# Changes to a nanobody directed at a Sarcina receiver domain protein

The binder, a nanobody, covered a surface of strands and adjoining loops on a cyclic-phosphate processing Receiver domain-containing protein from an unclassified Sarcina.

Target sequence: MSLYIYIDDTRKPIFTDCIWAKDYEGAITAVENNAKDNHLIIDFDHDLGTEKTGYDLAKWLVANQYTGDFRVHSMYPVGHKNISDLLKQYGWREFY

Starting binder: DVQLVESGGGSVQAGGSLRLSCAASGRTFSVPFSAWFRQAPGKEREFVVAILKEFGFTSYADSVKGRFTISVDNAKDTVYLQMNSLKPEDTAVYYCAAMANPYDLDSDVDYWGLGTQVTVSS

A model of the two together, with the target as the first chain:
């Protein structure tokens, strides 16, 4: 099955069948609880309102050998590029 | 630069059906969400339905659940709204919308269509 994880510290997505992760720790918990049984679809933000960012999450995913589909909704171009370049290098597919 | 064109609106008696189409034309930006909004006379524009086009995740306003169905033909960049069991309360201008982010506020819409009138008579 596929699971949509939307990562944003302030704005709730309209989809009730997705997981809204509000910060780095919440996103890690969502991945760890669900990746065994689901194909991951992750929608990143860079600024998570804390010291850890969306890029830190991308690094964690790569270090723990997760893969999936992703996009980045951050309006911060450097943060977007950093997340996208890293994930693509390690087998993630960006969707639009 | 993105142009969204709705079609399929019209007049129908209560209980009837209509199918709206929204075609993207010209150069289009890749945006992952499509939506329909509607605006009845004297009211604010309201959310009807959205879809994450690539994966088919949907969210419907409560007032249309079970009656309306959104669908996508990604090869044609076209989004459809099948409207069944129409009620006079569904009378509105229906707007196709394209969005980079999946929120239900019209202030979060990146591109609007021109709108198509749907009129449901009792």
């Amino acid at each position: 099955m596929s699971l949509y994880i939307y990562i944003d510290d302030t704005r709730k997505p309209i989809f009730t069948d997705c997981i809204w992760a509000k910060d780095y720790e919440g996103a890690i918990t969502a991945v760890e609880n669900n990746a065994k049984d689901n194909h991951l679809i992750i929608d990143f933000d860079h600024d998570l309102g804390t010291e850890k960012t969306g890029y830190d999450l991308a690094k964690w995913l790569v270090a723990n050998q997760y893969t999936g589909d992703f996009r980045v909704h951050s309006m911060y171009p450097v943060g977007h590029k950093n997340i996208s370049d890293l994930l693509k290098q390690y087998g993630w597919r960006e969707f639009y | 630069d993105v142009q969204l064109v709705e079609s399929g609106g019209g007049s129908v008696q209560a209980g009837g059906s209509l199918r709206l189409s929204c075609a993207a034309s010209g150069r289009t930006f890749s945006v992952p969400f499509s939506a329909w909004f509607r605006q009845a006379p004297g009211k604010e524009r309201e959310f009807v339905v959205a879809i994450l086009k690539e994966f088919g995740f949907t969210s419907y306003a409560d007032s249309v659940k079970g009656r309306f169905t959104i669908s996508v033909d990604n090869a044609k960049d076209t989004v459809y709204l099948q409207m069944n069991s129409l009620k006079p309360e569904d009378t509105a201008v229906y707007y196709c919308a394209a969005m980079a982010n999946p929120y239900d506020l019209d202030s979060d819409v990146d591109y609007w269509g021109l709108g198509t009138q749907v009129t449901v008579s009792s």

All structures and effects came from a prediction model rather than measurement, and real binding may differ. Numbering is sequential along each chain, not by an antibody scheme. Each mutant was made from, and compared with, the best binder so far, termed the template.

## 1. S59->D

Binder S59, in CDR2, lay against target I14 and F15 and hydrogen-bonded to the I14 backbone. With S59->D in place, the binder was predicted to underperform the template by far. The aspartate contacted target F15 and hydrogen-bonded to T16 but left I14, while CDR3 lost target K12 and P13. A charge probably suited this hydrophobic spot poorly.

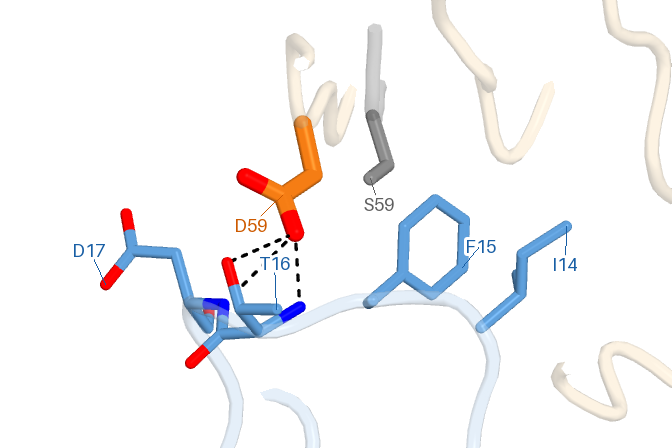
S59->D beside target I14, F15 and T16, with the old side chain gray, the new one orange and target residues blue. These views use one predicted model apiece and draw its polar contacts as dashes; the text follows the consensus of the predictions, so the two can differ.

## 2. A50->S/I51->L/A100->L

In CDR2, A50 grazed target I14 and F15, and I51 grazed F15; in CDR3, the A100 backbone hydrogen-bonded to target R71. The mutant's affinity was estimated to be far lower than the template's. No reliable binding arrangement emerged, leaving the responsible change unidentified.

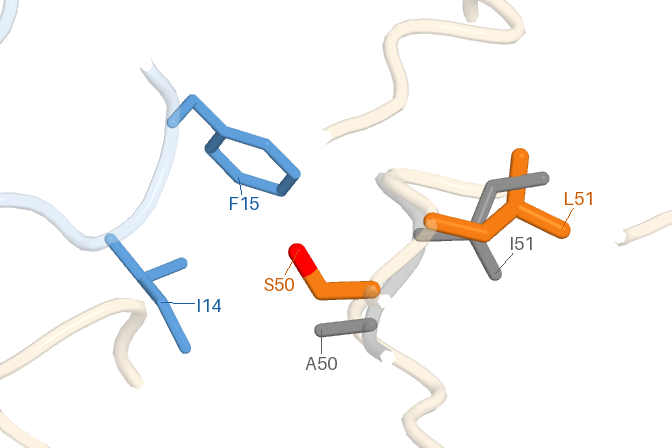
A50->S/I51->L beside target I14 and F15.

## 3. V31->T

V31, in CDR1, had no consistent contact with the target. With V31->T installed, the nanobody was expected to be a superior binder, and it became the template. The threonine also lacked a consistent partner, so the contacts did not explain the gain.

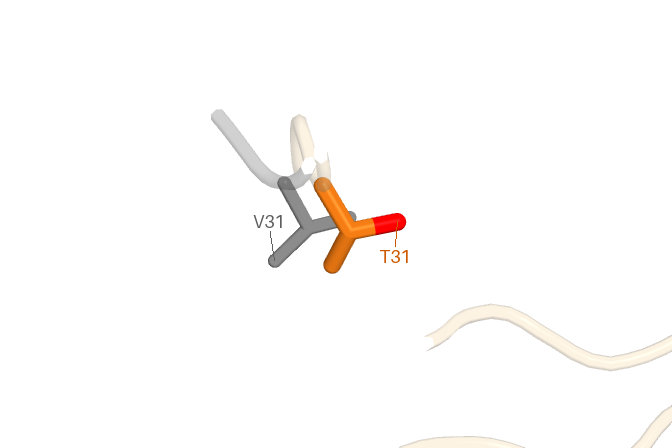
V31->T, with no target residue near enough to be drawn.

## 4. F55->Q/S59->K/Y103->T

F55, in CDR2, rested on target I41, D69 and F95, and S59 engaged target I14 and F15. Y103, in CDR3, hydrogen-bonded to target Y6 and lay along R11, K12 and P13. Against the template, predicted binding was far worse. The mutant could not be placed with confidence, plausibly because two aromatic contacts were removed and a charge added.

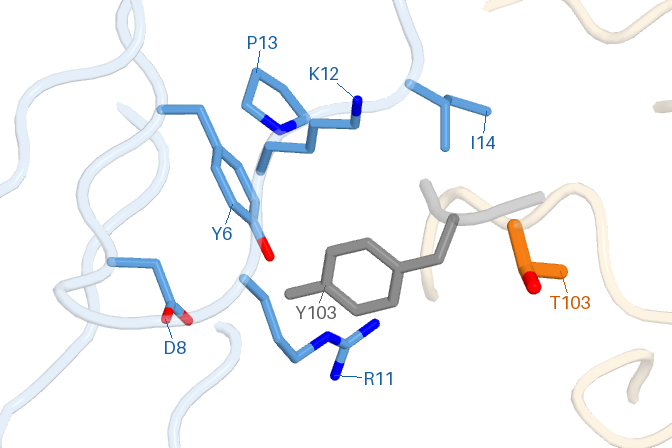
Y103->T beside target Y6, R11, K12 and P13.

## 5. P32->M

P32, in CDR1, sat against target R71 and Y96. Owing to P32->M, the modelled complex weakened greatly. Its geometry was uncertain. Proline restricts the backbone and may have held CDR1 in a shape that flexible methionine could not maintain.

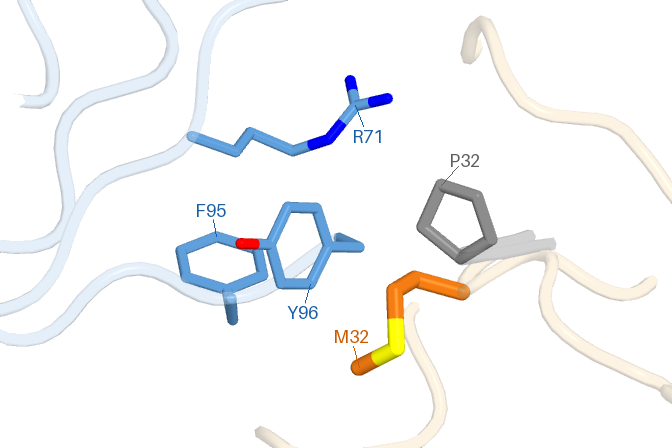
P32->M beside target R71, F95 and Y96.

## 6. S30->G/S59->F/N101->H

S30, in CDR1, had no stable partner, S59 engaged target I14 and F15, and N101, in CDR3, brushed target Y6, R71 and H73. With S30->G/S59->F/N101->H in place, the binder was predicted to outbind the template, and all three changes were carried forward.

F59 gave up the serine's hydrogen bond but covered target I14, F15 and T16. H101 settled against target H73, G30 grazed target R71 and Y96, and binder P32 gained target F95. Burial of more hydrophobic surface was a likely reason, although this mutant isolated no single change.

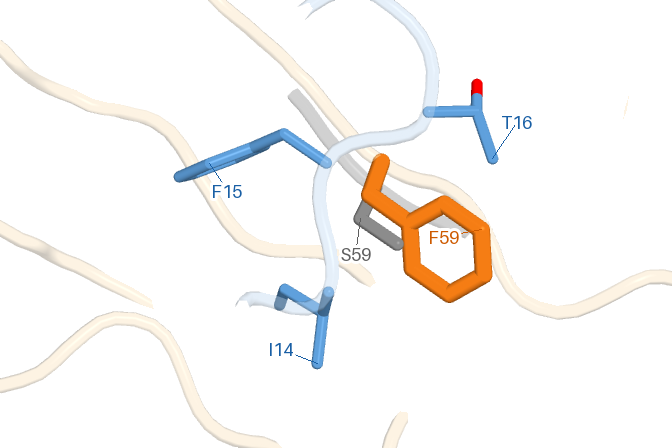
S59->F beside target I14, F15 and T16.

## 7. E54->W/F55->L/F57->W

In CDR2, E54 formed a salt bridge with target R93, F55 contacted target I41, D69 and F95, and F57 spanned target S2, L3, Y4, F15, D17 and I41. The mutant's estimated affinity fell far below the template's. No dependable complex was obtained; crowding by two tryptophans or loss of the F55 ring may have contributed.

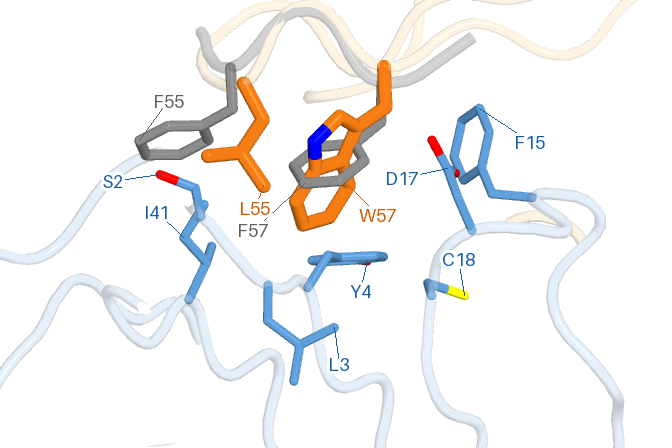
F55->L/F57->W, overlaid on the template's pose, near target Y4, F15 and I41.

## 8. F57->I/F59->V/L105->Y

F57 made the broad contact just described, F59 covered target I14, F15 and T16, and L105, in CDR3, skimmed target R11. With these changes installed, the nanobody was expected to be an inferior binder.

I57 kept only target Y4 and F15, V59 kept target I14 and F15, and Y105 found no lasting partner. Binder L52 and H101 lost target F15 and H73, respectively. Removing both rings possibly left the area around target F15 less well covered.

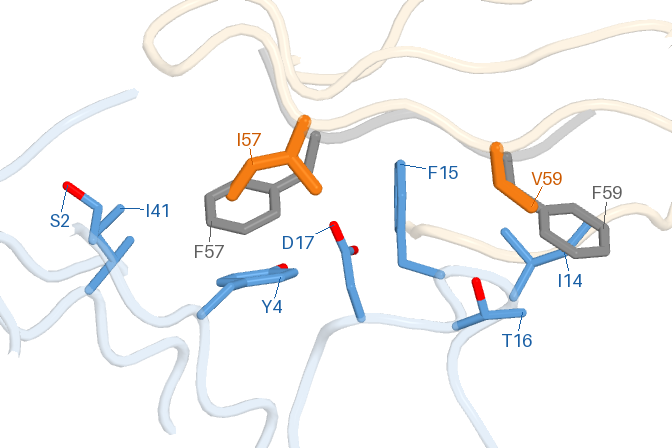
F57->I/F59->V beside target Y4, I14, F15 and T16.

## 9. P32->F/I51->G/P102->T

P32 contacted target R71, F95 and Y96, and I51 grazed target F15. P102, in CDR3, nestled against target Y6, P13 and F15 and shared a backbone hydrogen bond with I14. The computed comparison put this mutant far behind the template. Its position on the target was unresolved, perhaps because removing two prolines and adding a glycine loosened the binding loops.

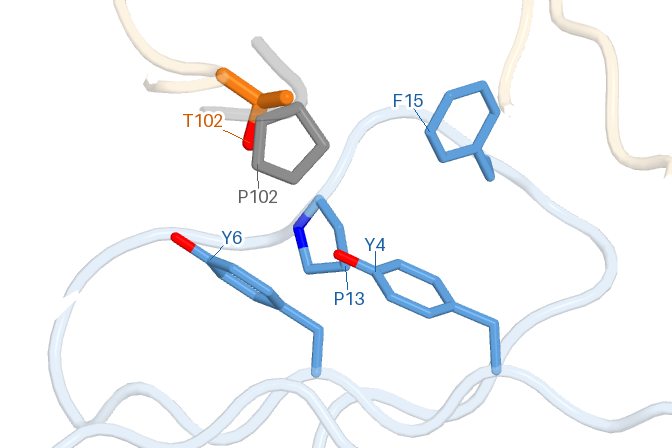
P102->T, overlaid on the template's pose, near target Y4, Y6, P13 and F15.

## 10. P32->G/F33->G/L52->M

P32 lay against target R71, F95 and Y96, while F33 in CDR1 and L52 in CDR2 both met target Y4 and F15. Owing to these changes, the complex was predicted to weaken sharply. No trustworthy arrangement was found. The glycines presumably both removed contact surface and made CDR1 more mobile.

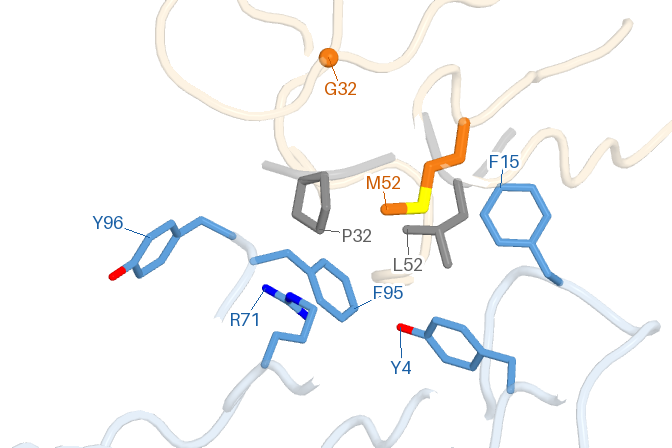
P32->G/L52->M beside target Y4, F15, R71, F95 and Y96.

## 11. G30->L/I51->F/F59->L

G30 lightly touched target R71 and Y96, I51 grazed target F15, and F59 covered target I14, F15 and T16. With these changes in place, the binder was predicted to fall well short of the template. Its placement was unreliable, so added bulk at binder positions 30 and 51 and loss of the F59 ring remained only possible causes.

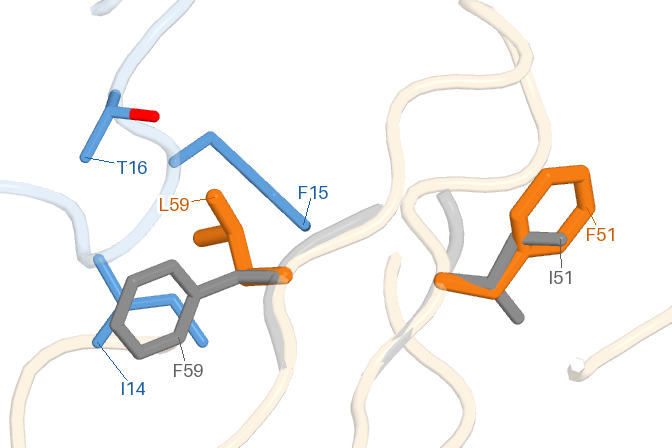
I51->F/F59->L, overlaid on the template's pose, near target I14, F15 and T16.

## 12. F57->I/T58->Y/H101->V

F57 spanned the patch around target Y4, its neighbor T58 brushed target F15 and D17, and H101 rested on target H73. The mutant's affinity was estimated to be lower than the template's.

I57 retained target S2, Y4 and I41, Y58 only grazed target D17, and V101 only grazed target R71 and H73. Binder P32 lost target R71 and F95. New framework contacts with target I14 and F15 apparently did not compensate.

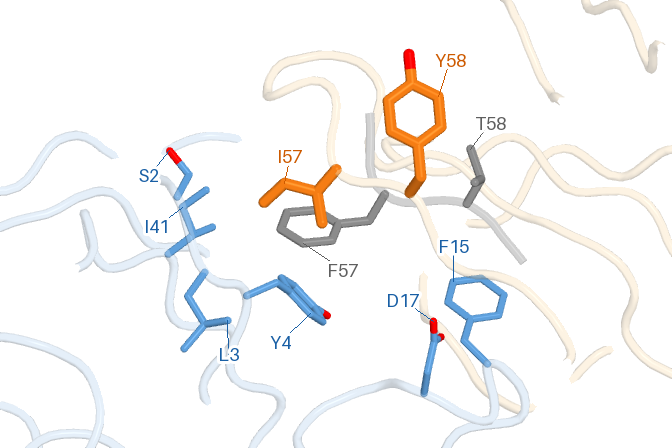
F57->I/T58->Y beside target S2, Y4, F15, D17 and I41.

## 13. A50->Y/F55->I/Y103->A

A50 abutted target F15, F55 contacted target I41, D69 and F95, and Y103 engaged target Y6, R11, K12 and P13. With these changes installed, the nanobody was expected to be a far inferior binder. It adopted no well-defined pose. Crowding at binder position 50 and the loss of two aromatic rings were both plausible reasons.

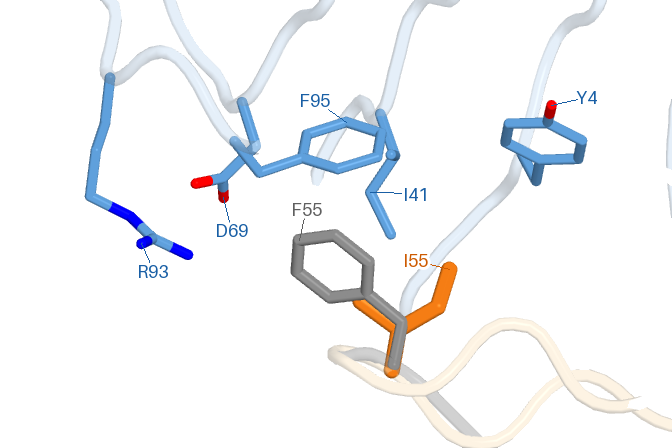
F55->I, overlaid on the template's pose, near target I41, D69 and F95.

## 14. F57->V/D104->E/L105->D

F57 spanned target S2, L3, Y4, F15, D17 and I41; in CDR3, D104 lay against target I14 and L105 skimmed target R11. Relative to the template, predicted binding was better, and this mutant became the new template.

V57 contacted only target S2, E104 grazed target I14, and D105 had no steady partner. Binder F37, F47 and L52 gained target I14, F15 and I41, respectively, and binder F59 now met target Y4, F15 and C18. Binder L52 left target F15, and the E54 salt bridge to target R93 disappeared. The gain may have reflected this hydrophobic rearrangement, but no change could be credited alone.

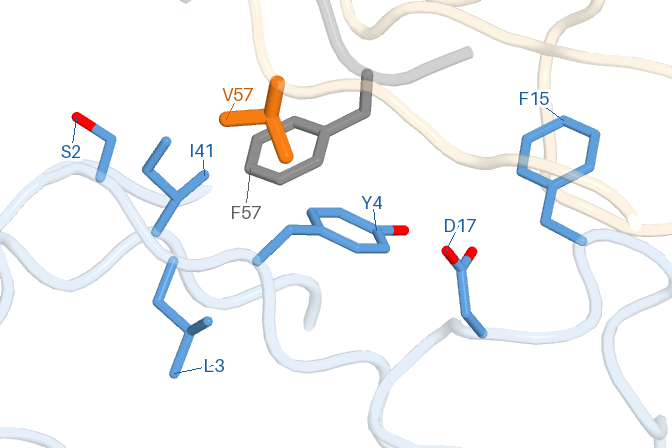
F57->V beside target S2, Y4, F15, D17 and I41.

## 15. F59->S

F59 lay against target Y4, F15 and C18. Owing to F59->S, which restored the starting residue, the modelled complex weakened greatly.

The serine regained its hydrogen bond to the target I14 backbone, and binder E54 regained its salt bridge. However, binder F37, F47 and L52 lost their newly acquired contacts. This single change suggested that the ring, with the packing it supported, outweighed those polar bonds.

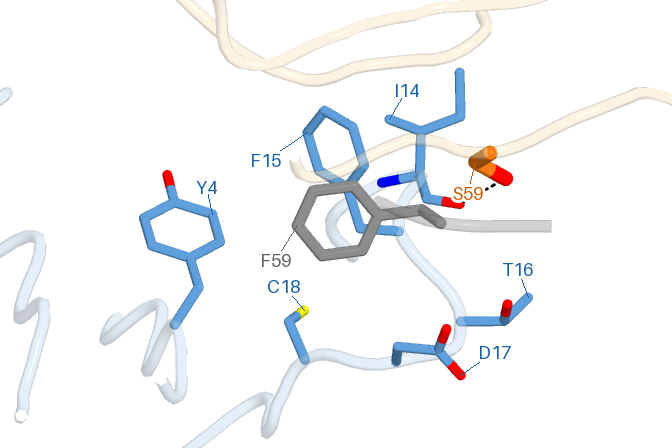
F59->S beside target Y4, I14, F15 and C18.

## 16. P32->Y/F33->W/P102->M

P32 contacted target Y96, F33 met target Y4 and F15, and P102 engaged target Y6, P13, I14 and F15. With these changes in place, the binder was predicted to underperform the template by a wide margin.

Y32 had no stable contact, and W33 kept the same partners. M102 preserved the backbone bond to target I14 and touched Y4, Y6, F15 and C18. The contacts explained little of so large a drop, which may have reflected lost proline rigidity.

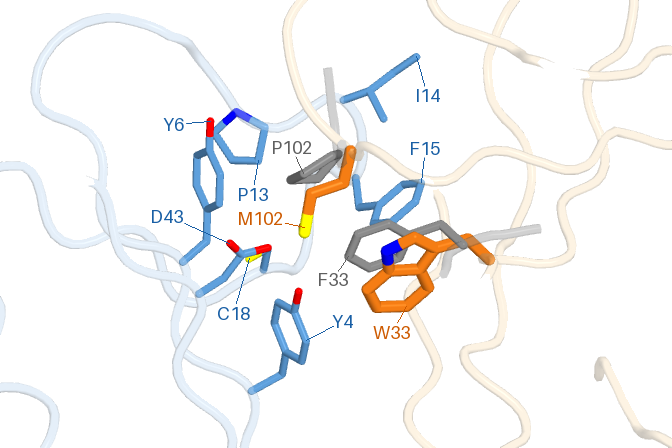
F33->W/P102->M beside target Y4, Y6, I14, F15 and C18.

## 17. P32->E/A50->M/F59->D

P32 touched target Y96, A50 abutted target F15, and F59 met target Y4, F15 and C18. The mutant's affinity was estimated to be far below the template's.

The binder shifted on the target. E32 formed a salt bridge with target R71, M50 contacted target I14 and F15, and D59 hydrogen-bonded to target T16. Binder F37, F47 and L52 again lost hydrophobic contacts, for which the new polar bonds were probably a poor exchange.

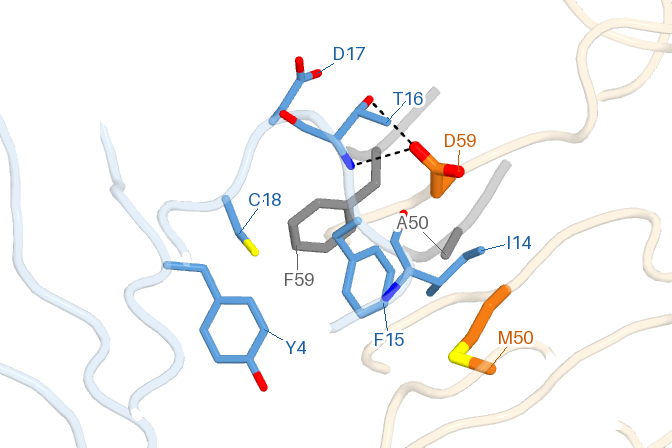
A50->M/F59->D beside target Y4, I14, F15, T16 and C18.

## 18. A50->Y

The methyl group of A50 sat against target F15. With A50->Y installed, the nanobody was expected to be a much poorer binder. No credible pose was obtained, suggesting that a tyrosine ring did not fit there.

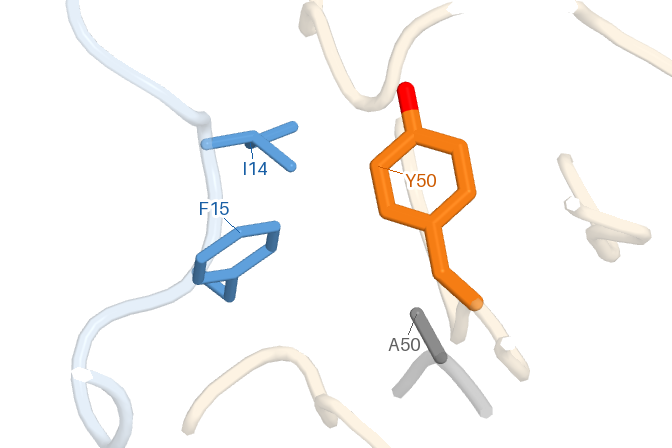
A50->Y beside target I14 and F15.

## The resulting design and what the predictions favor

The best design was mutant 14, which carried S30->G/V31->T/F57->V/S59->F/N101->H/D104->E/L105->D and was predicted to bind far better than the starting nanobody, with a confidently modelled interface.

Final binder: DVQLVESGGGSVQAGGSLRLSCAASGRTFGTPFSAWFRQAPGKEREFVVAILKEFGVTFYADSVKGRFTISVDNAKDTVYLQMNSLKPEDTAVYYCAAMAHPYEDDSDVDYWGLGTQVTVSS

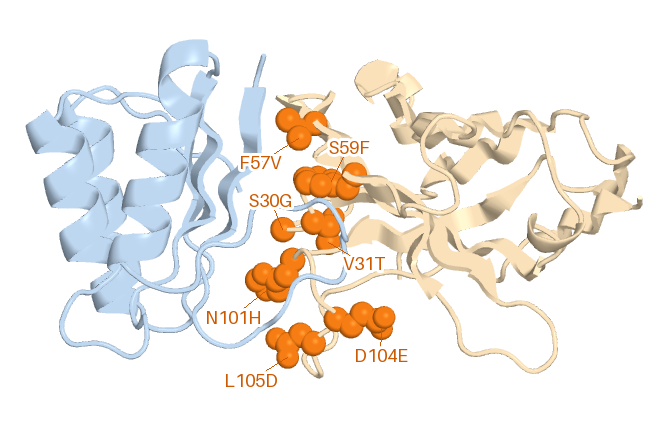
The whole final complex, with the target pale blue, the binder pale orange and side chains differing from the start as orange spheres.

The predictions favored close hydrophobic coverage of target Y4, I14 and F15, supplied by binder F33, F37, F47, A50, L52, F59, M99 and P102. Single changes gave the clearest preferences: phenylalanine over serine at 59, small alanine over tyrosine at 50, proline over methionine at 32 and, for unexplained reasons, threonine over valine at 31.

Around this center, binder F55 covered target I41 and F95, and binder Y103 engaged target Y6 and R11. The backbones of binder A100 and P102 bonded to target R71 and I14, respectively, while framework Y60 and K65 made polar bonds to target D17. The predictions were consistent with keeping aromatic rings at 55 and 103 and proline at 102, though these were changed only in combination. Position 57 did not need a ring in the final design.

The predictions disfavored aspartate at binder position 59, bulk at 50 and replacement of the interface prolines. Added hydrogen bonds or salt bridges did not make up for lost hydrophobic packing around target I14 and F15.